# Binding an SDR family oxidoreductase

A lysine stands out on this target, a positive charge beside a largely hydrophobic strand flanked by helices. The protein is an SDR family NAD(P)-dependent oxidoreductase from Myxococcota, possibly just one domain of it.

Target sequence: MMSRGGGKLCVFSSVAGDRGRKSNGIYGSSKAGLSAYLESLDHRYRSQGLQTICVKPGFVKTAMTAGLPEPPFSGEPEPVARQVLGSIDAGHPLVYTPQIWRWVMLVIRLLPRFVMRRVGF

Starting 70-residue minibinder: QIIFIFFYDKKDGKSEEEIAKEIVKLLKKLAKKRNYRIIIVAYLFFKGNYKKSFKKVKKELKKYVKKLLN

This is the structural model for those sequences.
């Protein structure tokens, strides 16, 4: 069945695209580009009934970090999935998950470049 | 209809891939209760070949935009 009202397109990007850092150049650039493109699609098609939801997951622990300090604000998969579905139900175009990453990345985007040059993350 | 799309780096995205697998499993389970139709698409994002990788991202996103509008 076809519908002119469209549906929902949910794409996982990353908070890594919100601010350039020493350690995430190519990855961050790719996610920044993805996020900007998703925003563009949402601007273009939302009035036609297509909702584009850009999900930006925060810090993610890797199996290769054994013996290293645990990353702060790491999300659990189930709460993340519940938050994402809730945001899809509400039609929110931009979702930080876990939610605290909205504020964490707001702070990071506001840091002066000389501060960013000195941090190790 | 809902289409979920994930993009990750094969070499530097192992943890992202693992988390994407868990989230996909949970989304399928939770979305059943909401009668959403779910299509899951995962893409490998190749380090060092950004132009080619982003061209694939654009192609797939345009494909699913057209599908959802029709």

All structures are computed, and every outcome comes from comparing predicted interfaces, not from measurement. Each candidate adds substitutions to the incumbent, the best design so far. Binder residues go by position, while names such as K31 always belong to the target.

## The strand and its neighbors

Problem: Strand position 4 rests on C10 and I88, and position 1 makes a backbone hydrogen bond with K8. What follows from F to V at position 4 and Q to H at position 1?

Solution: Predicted binding is unchanged, so the starting design stays. Valine trades I88 for F12, perhaps an even exchange, and histidine loses the bond.

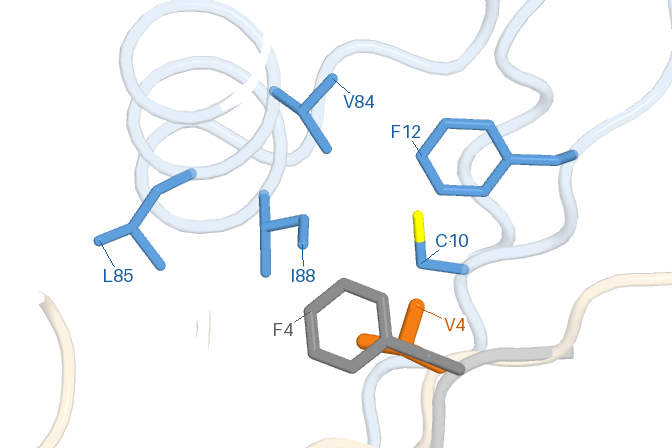
F to V at position 4 near C10, F12 and I88, with the old side chain gray, the new one orange and target residues blue. Each close-up shows one of several predicted models, with close polar atoms joined by dashes; a bond that most other predictions lack is treated as absent in the text.

Problem: Loop position 15 only grazes T62. What about S to P at position 15, with Q to R at position 1, the partner of K8?

Solution: The model sees no real difference. Arginine keeps the backbone bond, which needs no particular side chain, and proline remains peripheral.

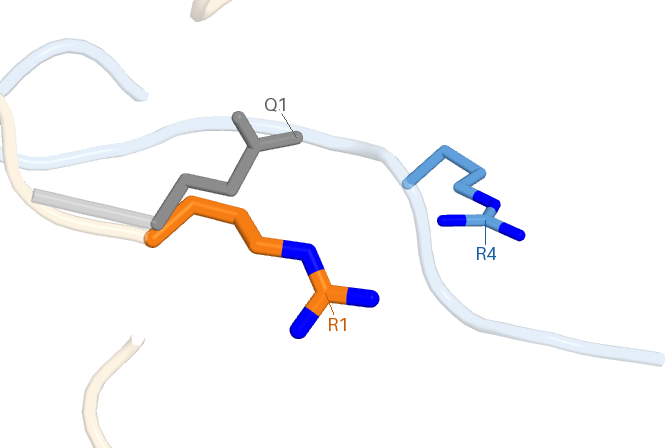
Q to R at position 1, with R4.

Problem: How does F to M at position 4, over C10 and I88, fare with S to G at position 15, near T62?

Solution: It is about as likely to bind, by the model. Glycine makes no lasting contact, and methionine meets C10 and F12, suggesting this spot accepts varied hydrophobic shapes.

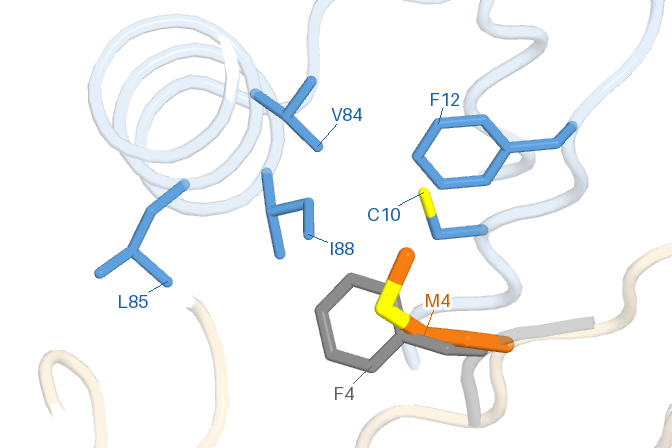
F to M at position 4, with C10, F12 and I88.

Problem: Strand position 5 touches L9 and V11 and pairs with the backbone of C10 and F12; loop position 45 touches S30. What do I to W at position 5 and F to S at position 45 do?

Solution: Predicted binding holds level. Tryptophan keeps only V11 and the F12 bond, and serine leaves S30. New contacts elsewhere may compensate.

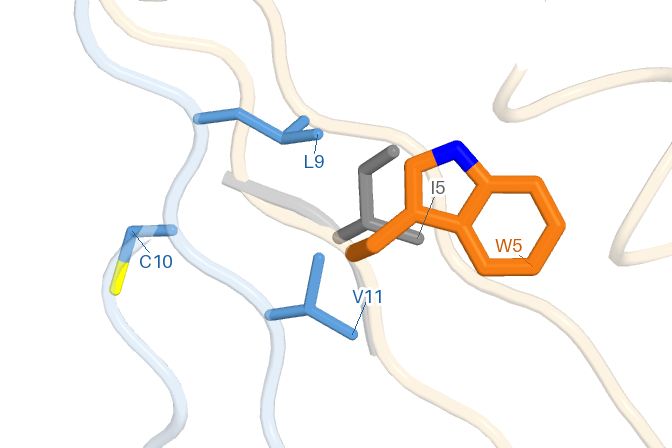
I to W at position 5, with L9, C10 and V11.

## The helices and adjoining loops

Problem: Loop position 36 touches L85 and hydrogen-bonds to D89; position 61, in the second helix, meets Y37, L38 and L41. What comes of Y to E at position 36 and L to W at position 61?

Solution: Predicted binding hardly moves. Glutamate puts a like charge beside D89, while tryptophan adds V11 and L34, so a cost and a gain may cancel.

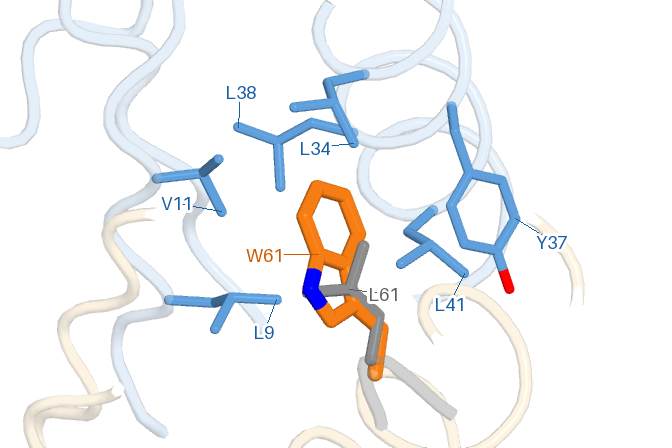
L to W at position 61, with V11, L34, Y37 and L41.

Problem: Helix positions 31 and 64 merely brush L85 and L9, respectively. What about A to V at position 31 and Y to A at position 64?

Solution: The model again finds a tie, and the start remains the incumbent. Valine reaches L85 as position 27 loses it, and alanine stays marginal.

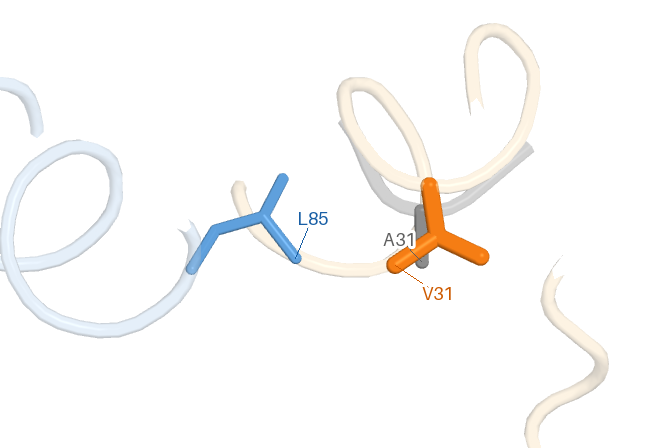
A to V at position 31, with L85.

Problem: Strand position 3 pairs with K8 and C10 and touches L9. How does I to V at position 3 fare with S to Y at position 15, near T62?

Solution: Predicted binding is stronger, and both substitutions enter the incumbent. Valine preserves the strand contacts. Tyrosine reaches T65 and hydrogen-bonds to the V60 backbone, a plausible but unisolated source of the gain.

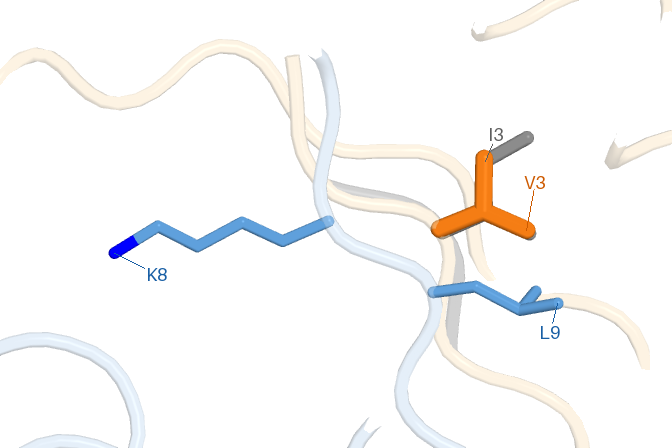
I to V at position 3, with K8 and L9.

Problem: Strand position 7 touches V11 and L34, and its backbone bonds to K31; position 69, ending the second helix, lies against Y45 and L50. What follows from F to I at position 7 and L to K at position 69?

Solution: This candidate is less likely to bind, by the model. Isoleucine loses V11, and lysine exchanges L50 for a hydrogen bond to Q48. Either hydrophobic loss could be responsible.

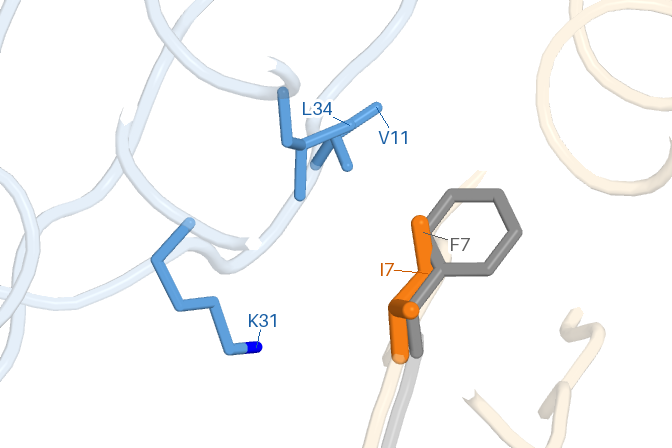
F to I at position 7, with V11, K31 and L34.

Problem: Position 34, in the first helix, lies on L85 and forms a salt bridge with D89. What does R to N at position 34 do, with Y to F at position 64, near L9?

Solution: Predicted binding weakens. Phenylalanine remains marginal, while the short, neutral asparagine loses the bridge and most contact with L85, the likelier cause.

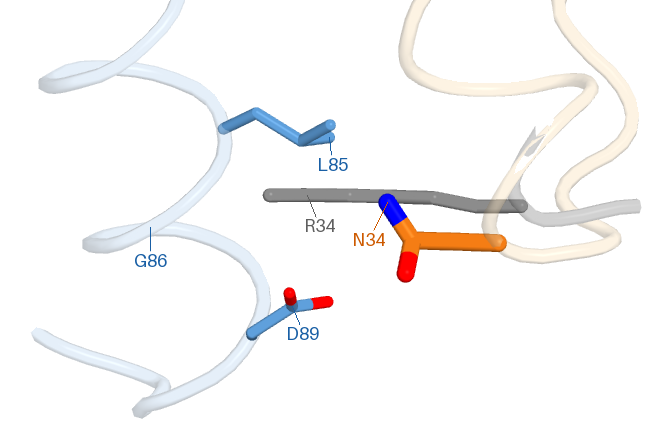
R to N at position 34, with L85 and D89.

Problem: Strand position 2 touches K8 and I88. How does I to Y at position 2 fare with L to M at position 61, against Y37, L38 and L41?

Solution: The incumbent stays, as predicted binding drops. Methionine adds L34, but tyrosine leaves I88 and scarcely meets K8, possibly loosening the strand's end.

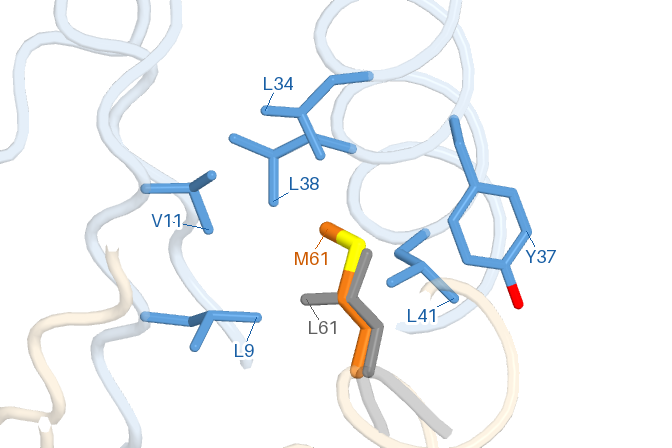
L to M at position 61, with L34, Y37, L38 and L41.

## The polar contacts and the rim

Problem: Position 16, in the first helix, hydrogen-bonds to Y27 and forms a salt bridge with K31. What about E to L at position 16, with L to N at position 69, on Y45 and L50?

Solution: Predicted binding is far weaker. Leucine touches Y27 but can make neither polar bond, and asparagine all but leaves its hydrophobic partners. Both may contribute.

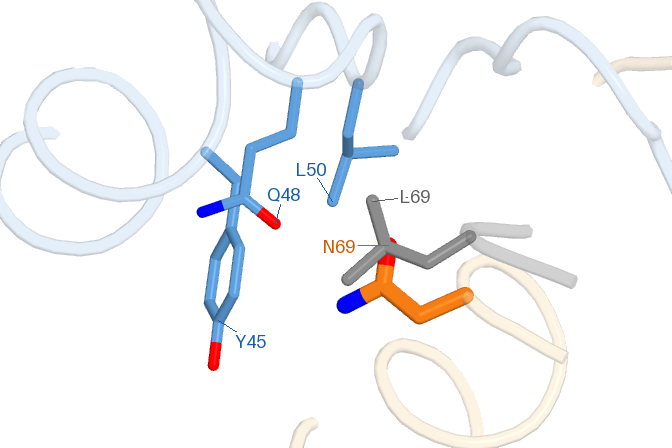
L to N at position 69, with Y45, Q48 and L50.

Problem: What comes of F to M at position 4, over C10 and I88, with R to V at position 34, the partner of L85 and D89?

Solution: Binding becomes less likely, by the model. Methionine again meets C10 and F12, while valine makes no stable contact. Since this methionine was tolerated earlier, suspicion falls on losing arginine.

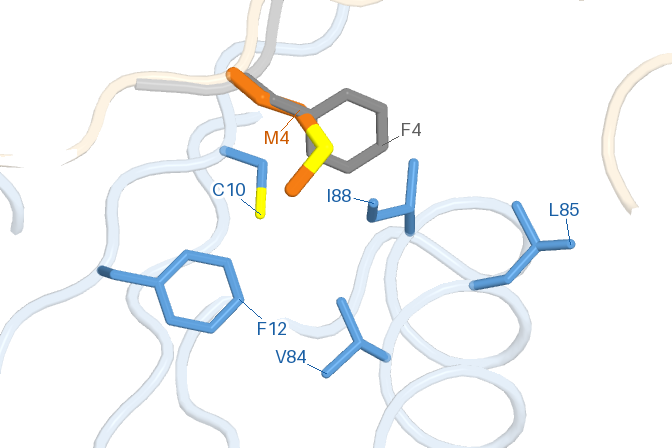
F to M at position 4, with C10, F12 and I88.

Problem: Position 65, in the second helix, touches L41, Y45 and L50. What do V to Y at position 65 and R to Y at position 34, beside L85 and D89, bring?

Solution: They bring weaker predicted binding. Both tyrosines keep the hydrophobic partners, but the D89 bridge disappears, suggesting that packing cannot replace the charge.

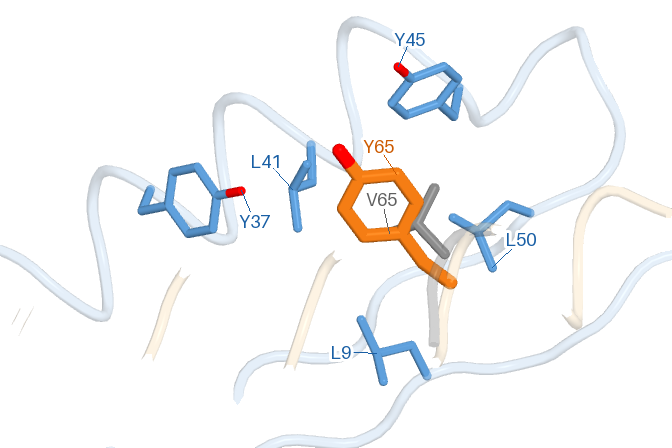
V to Y at position 65, with L41, Y45 and L50.

Problem: Position 68 touches G7, L9 and L50, and position 69 touches Y45 and L50. How do L to V at position 68 and L to K at position 69 fare?

Solution: This candidate is much less likely to bind, by the model. Valine loses L9 and lysine loses L50, probably undermining the helix's hydrophobic anchor.

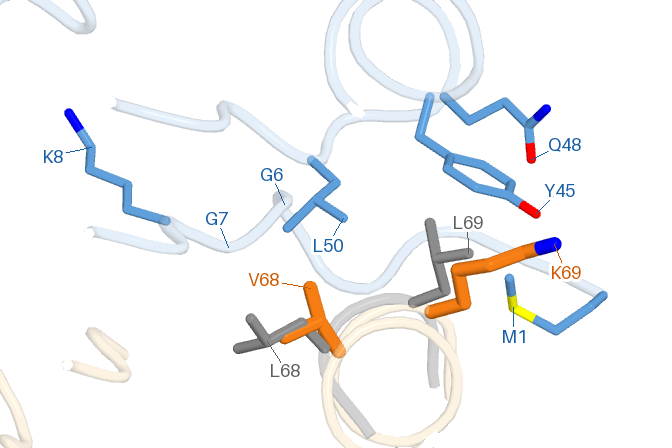
L to V at position 68 and L to K at position 69, with G7, Y45 and L50.

Problem: Helix position 62 skims Y37. What follows from K to R at position 62, with L to D at position 69, on Y45 and L50?

Solution: Predicted binding falls sharply. Arginine finds no regular partner, aspartate only brushes Y45 and Q48, and position 68 loses G7 and L9. A charge seems ill suited to this hydrophobic patch.

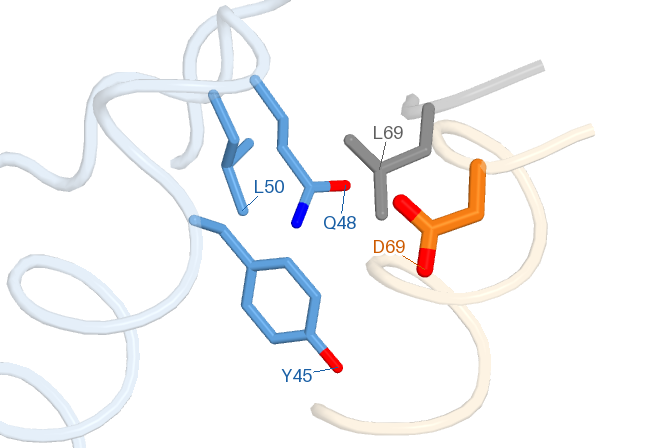
L to D at position 69, with Y45, Q48 and L50.

## The central hydrophobic surface and nearby loops

Problem: Strand position 6 rests on F12. What about F to W at position 6, with L to M at position 61, against Y37, L38 and L41?

Solution: The model predicts weaker binding, although methionine adds V11 and L34. Tryptophan keeps F12, but positions 4 and 5 lose I88 and V11, so its bulk may shift the strand.

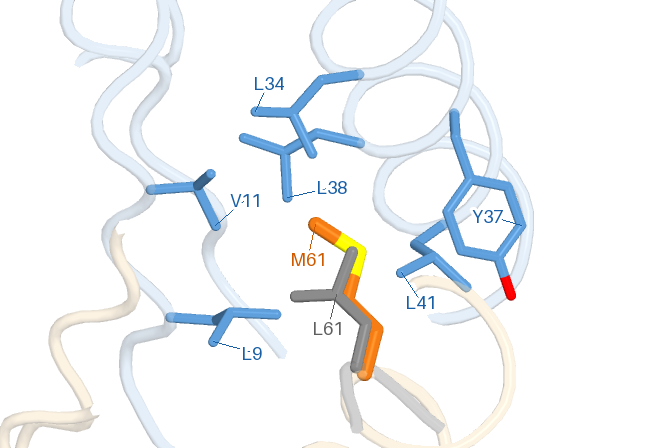
L to M at position 61, with V11, L34, Y37 and L41.

Problem: Loop position 47 has no consistent partner. How does K to S at position 47 fare with L to M at position 61, on Y37, L38 and L41?

Solution: It is more likely to bind, by the model, and becomes the incumbent. Serine meets I26, and methionine trades L38 for V11 and L34. That methionine also featured in two weaker candidates, so its partner substitution seems to matter.

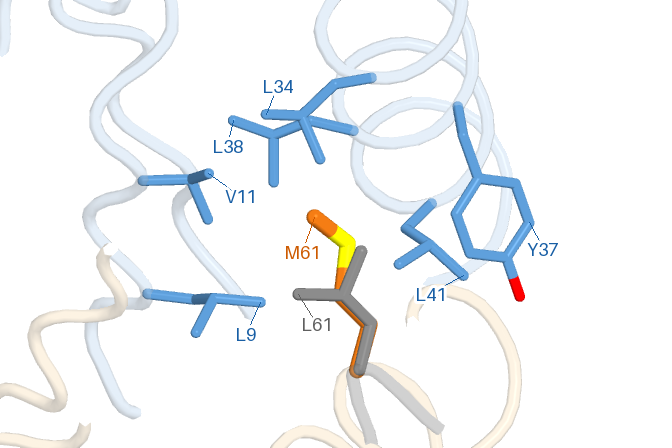
L to M at position 61, with V11, L34, Y37 and L41.

Problem: What comes of F to W at position 6, on F12, with K to L at position 62, which skims Y37?

Solution: Predicted binding declines. Leucine only grazes Y37, L41 and Y45. Tryptophan keeps F12, but three other strand positions lose contacts, again hinting at crowding.

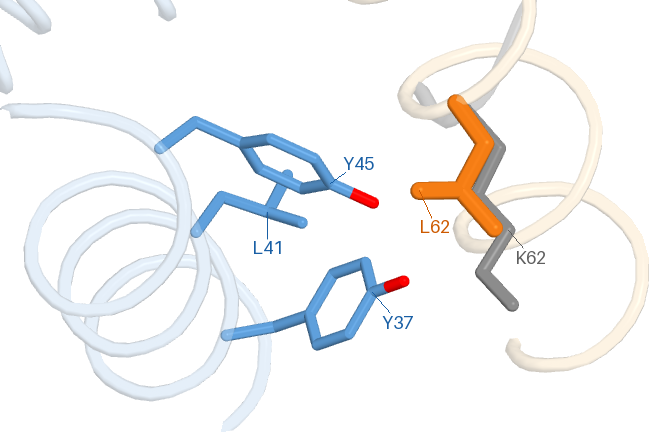
K to L at position 62, with Y37, L41 and Y45.

Problem: Loop position 12 has no settled contact, and position 19, in the first helix, touches V60 and T62. What do D to N at position 12 and I to A at position 19 do?

Solution: Predicted binding strengthens, and both are kept. Asparagine meets Y27 and bonds through its backbone to N24. Alanine keeps only V60, and position 15 loses its hydrogen bond. The new loop contacts may outweigh these losses.

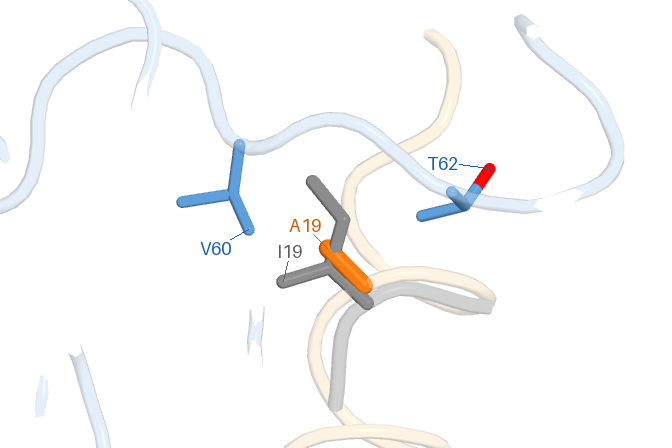
I to A at position 19, with V60 and T62.

## What the target wants

That candidate is the best overall, with a confidently modelled interface and far stronger predicted binding than the start. It carries V, N, Y, A, S and M at positions 3, 12, 15, 19, 47 and 61.

Final sequence: QIVFIFFYDKKNGKYEEEAAKEIVKLLKKLAKKRNYRIIIVAYLFFSGNYKKSFKKVKKEMKKYVKKLLN

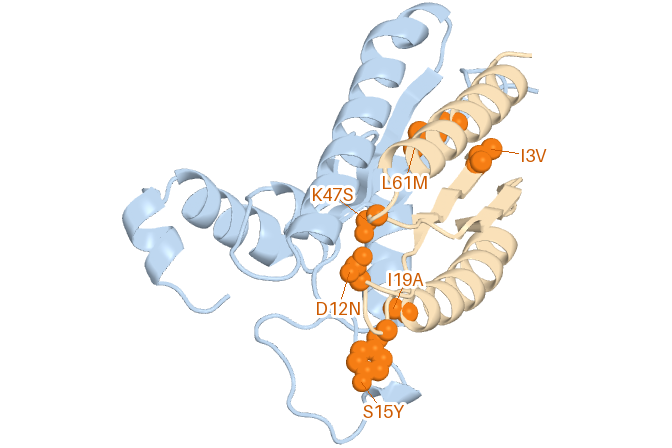
The whole final complex, target pale blue and binder pale orange, with side chains that differ from the start as orange spheres.

The predictions favor a strand pairing with K8, C10 and F12, with isoleucine at position 2 and phenylalanine at positions 6 and 7; positions 1 and 4 are more forgiving. They favor glutamate at position 16 for Y27 and K31, arginine at position 34 for D89, and leucines at positions 68 and 69 around L9, Y45 and L50. Methionine at position 61 suits the central hydrophobic surface, with loop positions 12, 15 and 47 reaching Y27, T65 and I26.

Substitutions came in pairs, so individual preferences are inferred. The predictions argue against removing either salt bridge, placing tryptophan at position 6, or putting a polar or charged side chain at position 69.